The nanobody covered a largely hydrophobic face of its target, a YhcH/YjgK/YiaL family protein from Enterobacterales. The surface consisted mainly of strands lined with valines and phenylalanines, with a few polar and charged residues and some neighbouring loops. All structures and binding changes described here are computational predictions, not experimental observations.

Target sequence: LHTQPPDALRPEVHRQNVDVQFLVSGTELIGVAADSGDNVVHQELLAQRDILFYQDVADESWLTMQPGNFAVFFPQDVHRTACINQRPSEIRKVVVKIPLASFSA

Starting nanobody (VHH): QVQLQESGGGLVQPGGSLTLSCAASGYITSYSLFGWFRQAPGKENEGVAAITVNRGTPTYADSVKGRFTISRDNAKDTVYLRMNSLKPEDTAIYYCASLQYIEEEDEIYPYWGQGTQVTVSS

The predicted pose of the binder on its target:
């Protein structure tokens, strides 16, 4: 996986899962913003993949990811992953989706 | 194997405060994340806050930002959730979770506590 400029990447959210990512190698920036409810939908795949892509999002804060870092994205966290940090980089990460229903005991 | 035990739940009035604790035992890797999740009656589960073992930036759900603080005591393998300005909608069972990256498996493994009840009511 290679990092790309932010404008080549779409911000996304998940409705049924918490998105947990661990960066194994490389470096990336991840743009994060609160899901305002006002974003224009680019592509909706909620039923198929639990993912909703927005065209863009305002007021992003940026996470700098180094190897050994975790990032956590709750359903309200819009995130744009795999953005270039200073220079393009090949990255490898492990992603786990934690279903919100997993606590229904 | 990691085992988690929550404590600190209870009944509190709106505007009040509670601090939850999560004591971790067993082997905790350098690549660990601890978090709090909650389930309110009749609602889906919700992530609340997370912090990493190394040197992590805390992450919070929007609904609790500015009111809740997650912290970790490295010496005691204990994670805390300080909850201020509590509201009735914060009423839930709160679960501690730990996610461990196991290098040999190249996998993230989740571990869960049993939950502690927080009730915010006048």

Numbering runs sequentially along each chain rather than following an antibody scheme. Every substitution was in the binder, and each variant was built on and compared with the baseline, the best design up to that point.

## Variant 1: S32I+I108F

S32I+I108F was a much poorer predicted binder. In the starting design, S32 in CDR1 only grazed target F70, whereas I108 in CDR3 sat against target F22, F70, V94 and V96. The variant could not be placed with confidence. A rigid phenyl ring may have been too bulky for that cluster, although the larger side chain at 32 could also have been responsible.

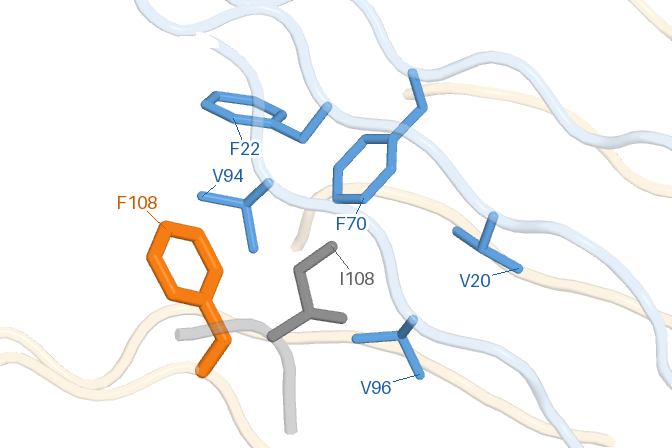
I108F laid onto the earlier design's pose near target F22, F70, V94 and V96, with the old side chain gray, the new one orange and target residues blue. Here and below, any dashes link polar atoms that lie close in one sampled model; the text counts only contacts that most of the models share.

## Variant 2: Y101M+D106V

Y101M+D106V also gave a far poorer predicted binder. Both positions are in CDR3, where Y101 had rested on target F22 and V24 and D106 had formed a salt bridge with target R92. Methionine lacks a flat ring and valine cannot pair with a charge, so either loss might explain why no reliable complex emerged.

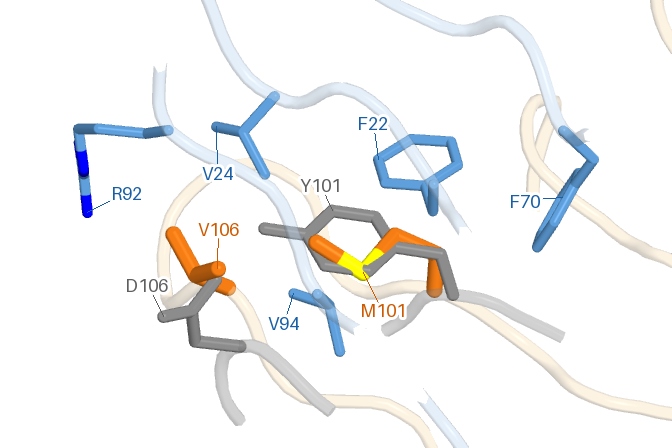
Y101M and D106V with target F22, V24, F70, R92 and V94.

## Variant 3: L33Y+D106T

With L33Y+D106T, the design became a much poorer predicted binder, and its placement was uncertain. L33 in CDR1 had lain against target F70 and V72, and tyrosine brought extra bulk and a hydroxyl to that nonpolar spot. Threonine at 106, though polar, lacked the charge needed for the salt bridge to target R92.

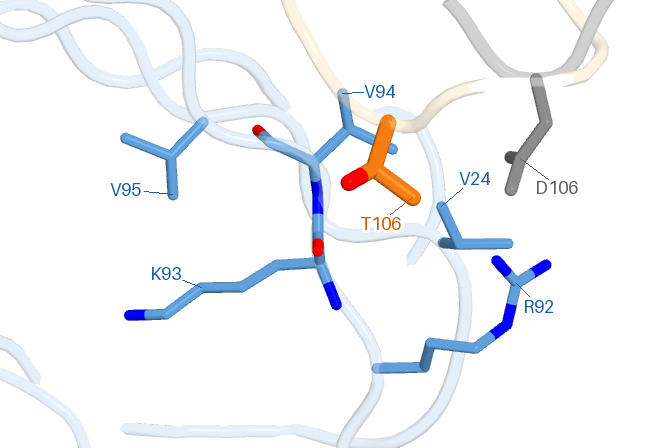
D106T laid onto the earlier design's pose near target R92 and V94.

## Variant 4: Y31N+Y101Q

Y31N+Y101Q made a far poorer predicted binder. Y31 in CDR1 had contacted target F22 and G68, while binder Y101 met F22 and V24. Exchanging both rings for polar amides probably removed much of the nonpolar cover over F22, and no dependable binding geometry was found.

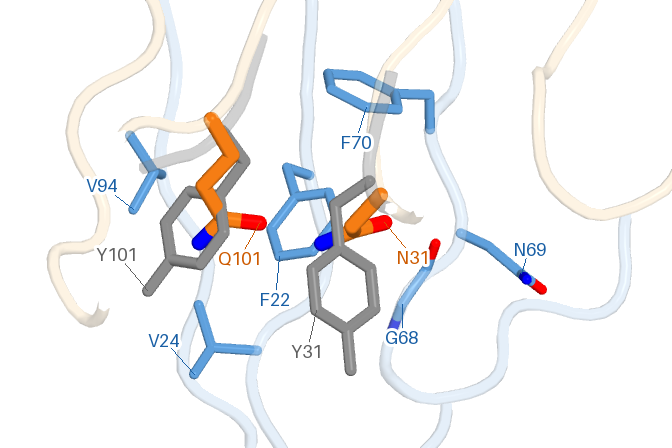
Y31N and Y101Q laid onto the earlier design's pose near target F22, V24 and G68.

## Variant 5: I108L+Y109K

I108L+Y109K was a better predicted binder and became the baseline. Leucine kept the same target partners as isoleucine: F22, F70, V94 and V96. Neighbouring CDR3 position 109 made no persistent contact as either tyrosine or lysine.

Elsewhere, binder L33 gained contact with target V20, and binder L99 lost contact with target I98. Leucine branches farther from the backbone than isoleucine, which may have let the hydrophobic patch settle differently, but an indirect contribution from K109 could not be excluded.

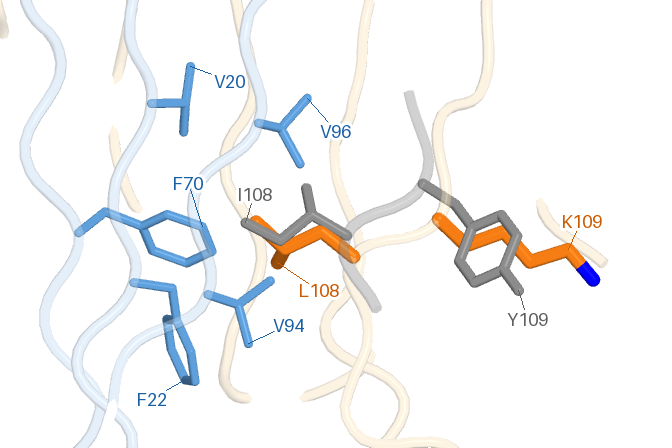
I108L and Y109K with target V20, F22, F70, V94 and V96.

## Variant 6: R55G+L108I

R55G+L108I was a comparable predicted binder, so the baseline stayed. R55 in CDR2 had leaned on target N69 and hydrogen bonded to it, whereas glycine made no lasting contact. I108 kept the partners of L108. Binder L99 regained target I98, while binder L33 lost target V20 and framework F37 lost I98. The arginine's contacts therefore seemed dispensable, unless the two substitutions offset each other.

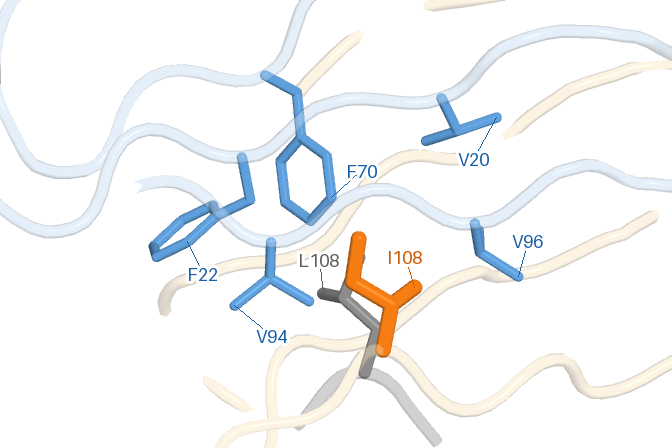
L108I with target V20, F22, F70, V94 and V96.

## Variant 7: L33F+T59S

L33F+T59S came out as a poorer predicted binder. F33 met the same target residues as leucine, V20, F70 and V72. In CDR2, T59 had packed against target V72 and F74, but serine, which lacks the methyl group, only brushed F74.

Binder L99 picked up target V96, while in the framework A61 lost target F74 and N45 lost its backbone-to-backbone hydrogen bond with target L100. Thinner packing around F74 was one plausible cause, and a shift imposed by the larger F33 was another.

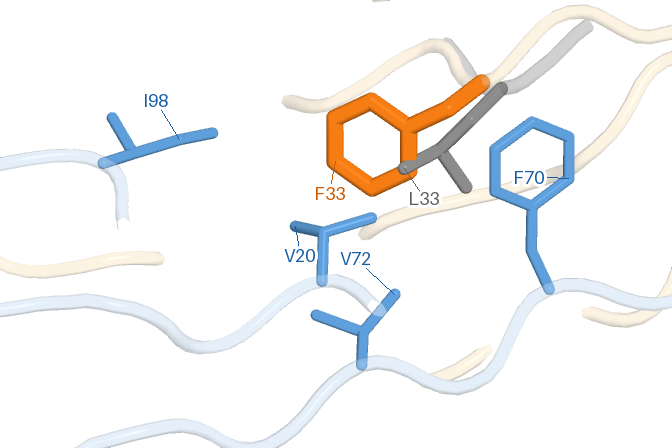
L33F with target V20, F70, V72 and I98.

## Variant 8: Y31L+N54D+Y101R+L108I

Y31L+N54D+Y101R+L108I was a much poorer predicted binder, with no trustworthy docked structure. Both binder tyrosines beside target F22 were gone, one replaced by a charged arginine. N54 in CDR2 had hydrogen bonded to the backbone of target G68, and aspartate lacks its amide donor. Isoleucine at 108 had been tolerated before, so the other three substitutions were the likelier causes.

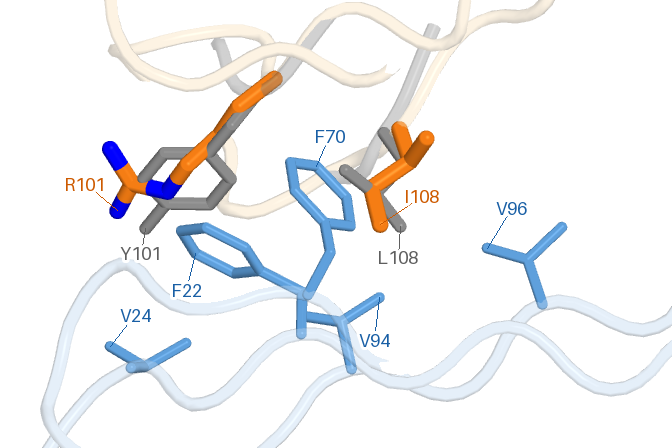
Y101R and L108I with target F22, V24, F70, V94 and V96.

## Variant 9: L99R+Y101F

L99R+Y101F produced a far poorer predicted binder. L99 in CDR3 had rested on target V20, and binder Y101 on target F22 and V24. The variant's position on the target was unresolved. Phenylalanine preserved the ring at 101, so suspicion fell more on arginine, whose charge would be costly to bury against valine.

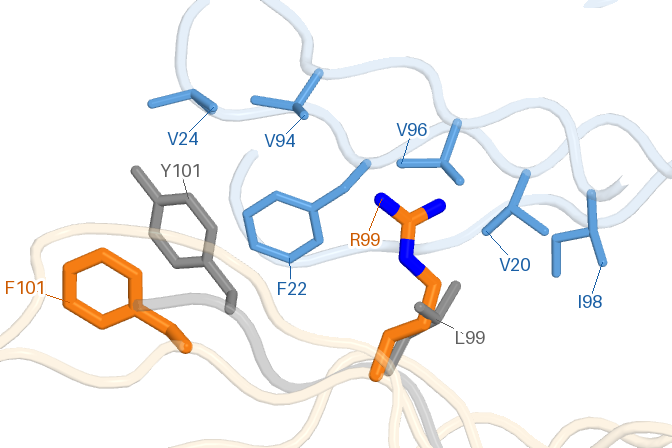
L99R and Y101F laid onto the earlier design's pose near target V20, F22, V24 and I98.

## Variant 10: Y31S+A50G+R55S+Y101S

Y31S+A50G+R55S+Y101S was a much poorer predicted binder. All four side chains shrank, removing the two rings on target F22, the CDR2 methyl group on target V72 and the arginine that reached target N69. No convincing pose remained. Since R55 had been removed before without an overall penalty, the lost nonpolar surface probably mattered more.

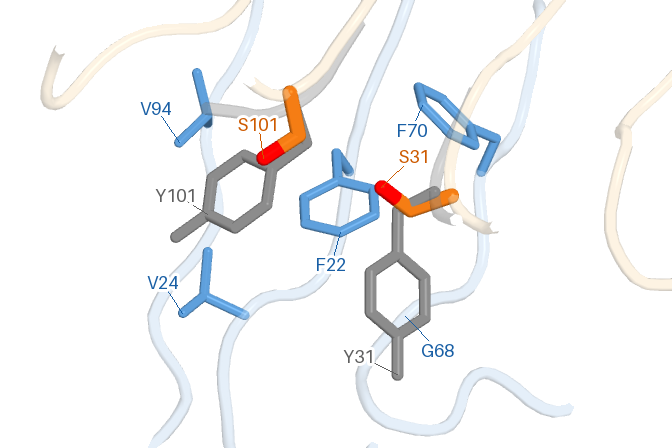
Y31S and Y101S laid onto the earlier design's pose near target F22, V24 and G68.

## Variant 11: Y31T+S32L

The CDR1 pair Y31T+S32L yielded a far poorer predicted binder, again without a credible complex. Threonine is too short to reproduce tyrosine's reach across target F22 and G68, and leucine added bulk where serine had only skimmed target F70. Binder position 101 was untouched, suggesting that disturbing CDR1 alone could unsettle the interface.

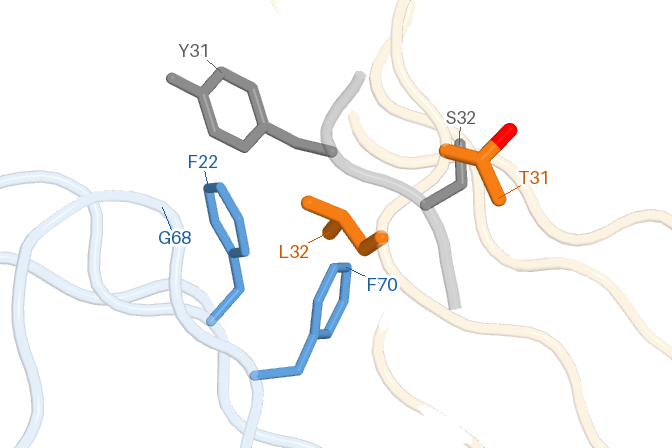
Y31T and S32L laid onto the earlier design's pose near target F22, G68 and F70.

## Variant 12: T52S+N54L+Y101F+D106E

T52S+N54L+Y101F+D106E was a better predicted binder, and all four substitutions entered the baseline. In CDR2, S52 still contacted target F70, while L54 gave up the hydrogen bond to target G68 and touched it only lightly. In CDR3, F101 stayed on target F22 and V24, and E106 kept the salt bridge with target R92. Framework N45 gained a hydrogen bond to the backbone of target A101.

Dropping a hydroxyl beside nonpolar residues may have helped, as may glutamate's longer reach, but no single substitution could be credited. The tolerance of F101 also strengthened the case against L99R in variant 9.

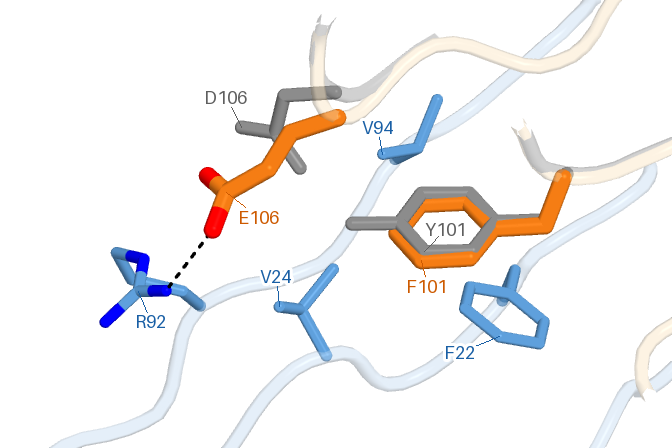
Y101F and D106E with target F22, V24, R92 and V94.

## Variant 13: L33F+L54I

L33F+L54I proved a much poorer predicted binder. F33 retained target V20, F70 and V72, while I54 lost the faint contact with target G68. Binder R55 stopped packing against target N69, and framework Y95 gained target F103. These small shifts did not explain so large a drop. Still, both variants carrying L33F had fared worse, hinting that leucine fitted this site better.

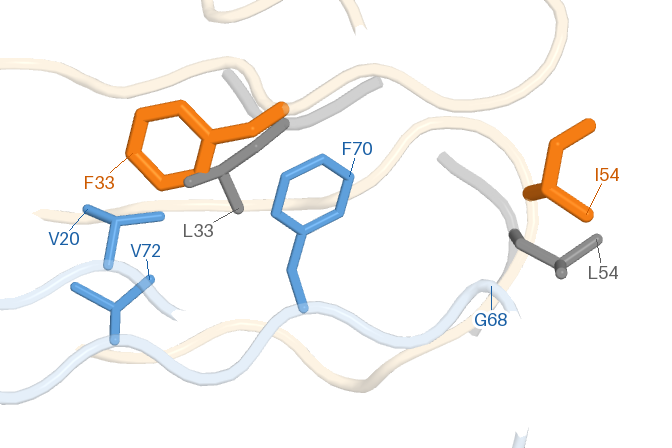
L33F and L54I with target V20, G68, F70 and V72.

## Variant 14: F101Y+L108I

F101Y+L108I, which restored two starting residues, was a poorer predicted binder. Both positions kept their target partners around F22. However, binder L33 lost target V20, binder N45 lost its hydrogen bond to target A101, and binder L99 regained target I98. The same exchange of V20 and I98 contacts had accompanied L108I in variant 6, suggesting that branching at 108 influenced nearby packing. The restored hydroxyl at 101 may also have contributed to the decline.

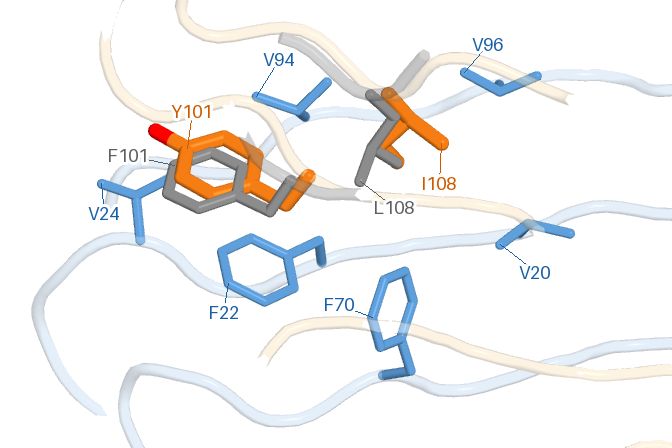
F101Y and L108I with target V20, F22, V24, F70, V94 and V96.

## Variant 15: S52A+T59Y

S52A+T59Y gave a far poorer predicted binder. A52 still touched target F70. Where T59 had met target V72 and F74, tyrosine lay along F70, A71 and V72 and hydrogen bonded to the F70 backbone. Contact with F74 disappeared, as did the bond from binder N45 to target A101. The new interactions may not have repaid the loss at F74, though the missing serine hydroxyl could also have mattered.

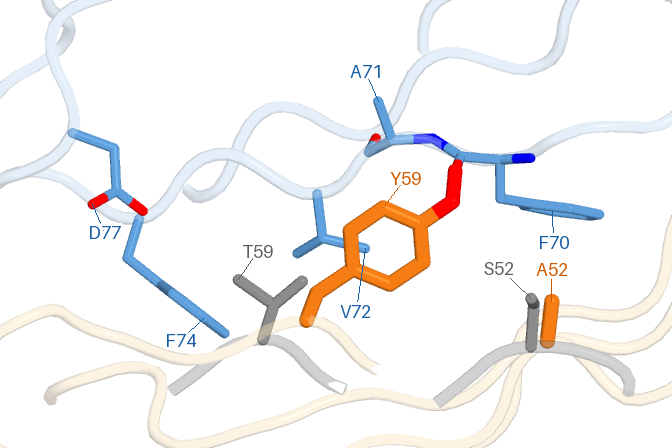
S52A and T59Y with target F70, A71, V72 and F74.

## Variant 16: L33P+A50D

L33P+A50D was a much poorer predicted binder, for which no orientation could be trusted. L33 had covered target V20, F70 and V72, and A50 had also met V72. Proline shortened that reach and may have distorted the binder's backbone, while aspartate brought a negative charge to a nonpolar site.

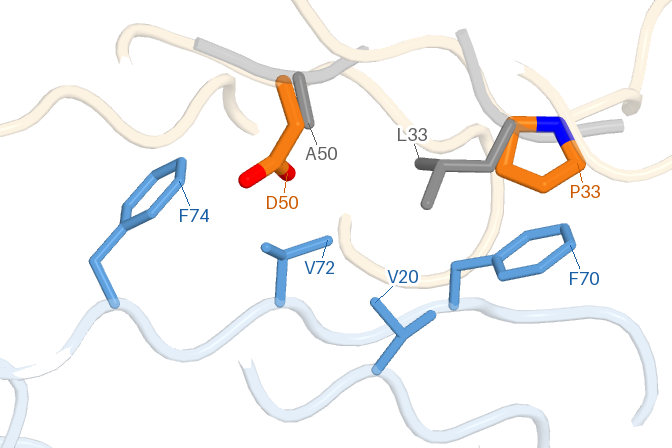
L33P and A50D laid onto the earlier design's pose near target V20, F70 and V72.

## Variant 17: L54P+R55K

L54P+R55K was a better predicted binder and was carried forward. P54 made no regular contact where leucine had brushed target G68. R55 had hydrogen bonded to target N69 and the backbone of target T64, whereas lysine only skimmed both. Framework F37 gained target L100, and binder N45 lost its bond to target A101.

The contacts did not readily explain the improvement. Proline might have stiffened CDR2 in a suitable shape, but it was not tested alone.

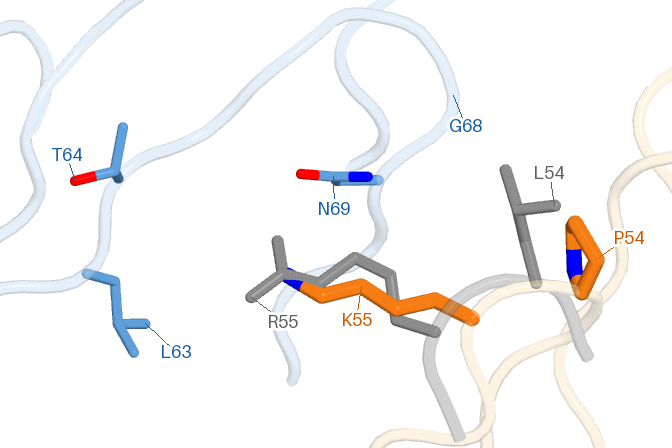
L54P and R55K with target L63, T64, G68 and N69.

## Variant 18: Y31M+F101S

Y31M+F101S was a far poorer predicted binder and had no well-defined pose. Y31 had covered target F22 and G68, and F101 had covered target F22 and V24. Flexible methionine and small, polar serine probably could not replace the broad surfaces of those rings.

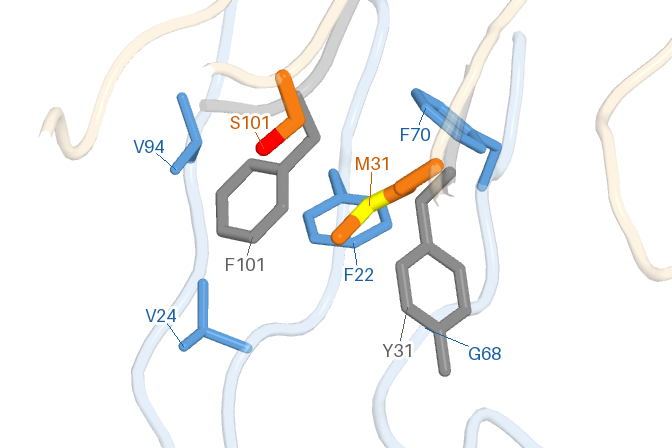
Y31M and F101S laid onto the earlier design's pose near target F22, V24 and G68.

## What the predictions favor

The best design was variant 17, a far better predicted binder than the start, with a confidently modelled interface. It carried T52S+N54P+R55K+Y101F+D106E+I108L+Y109K.

Final sequence: QVQLQESGGGLVQPGGSLTLSCAASGYITSYSLFGWFRQAPGKENEGVAAISVPKGTPTYADSVKGRFTISRDNAKDTVYLRMNSLKPEDTAIYYCASLQFIEEEEELKPYWGQGTQVTVSS

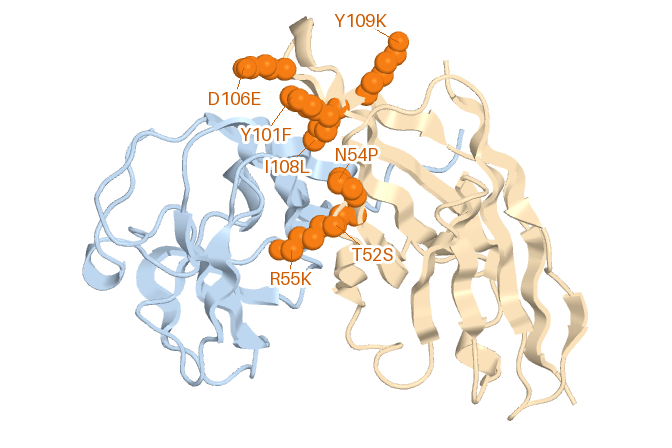
The whole final complex, with the target pale blue, the binder pale orange and side chains that differ from the start as orange spheres.

The predictions favored closely fitted hydrophobic side chains over the target's strands. Binder L108 covered target F22, F70, V94 and V96, binder L33 covered V20, F70 and V72, and binder L99 covered V20 and V96. Aromatic rings were favored at binder positions 31 and 101, both against target F22. Every variant that removed either ring fared much worse, although always alongside other substitutions.

Compact binder residues suited the adjoining surface, with A50 on target V72, S52 on target F70, and T59 and A61 on target F74. Framework F37, N45 and W112, never varied, covered the region around target I98, L100 and F103. An acidic residue at binder position 106 was favored opposite target R92, whereas hydrogen bonds from positions 54 and 55 appeared optional. Binder D62 remained near the like-charged target D77, and changing it was not tested.

With the caveat that substitutions always came in combination, the predictions argued against larger side chains at binder position 32, aromatics at 33 or 108, and either serine or tyrosine at 59. They also disfavored losing the acid at 106 or placing charges on the hydrophobic face at 50, 99 or 101.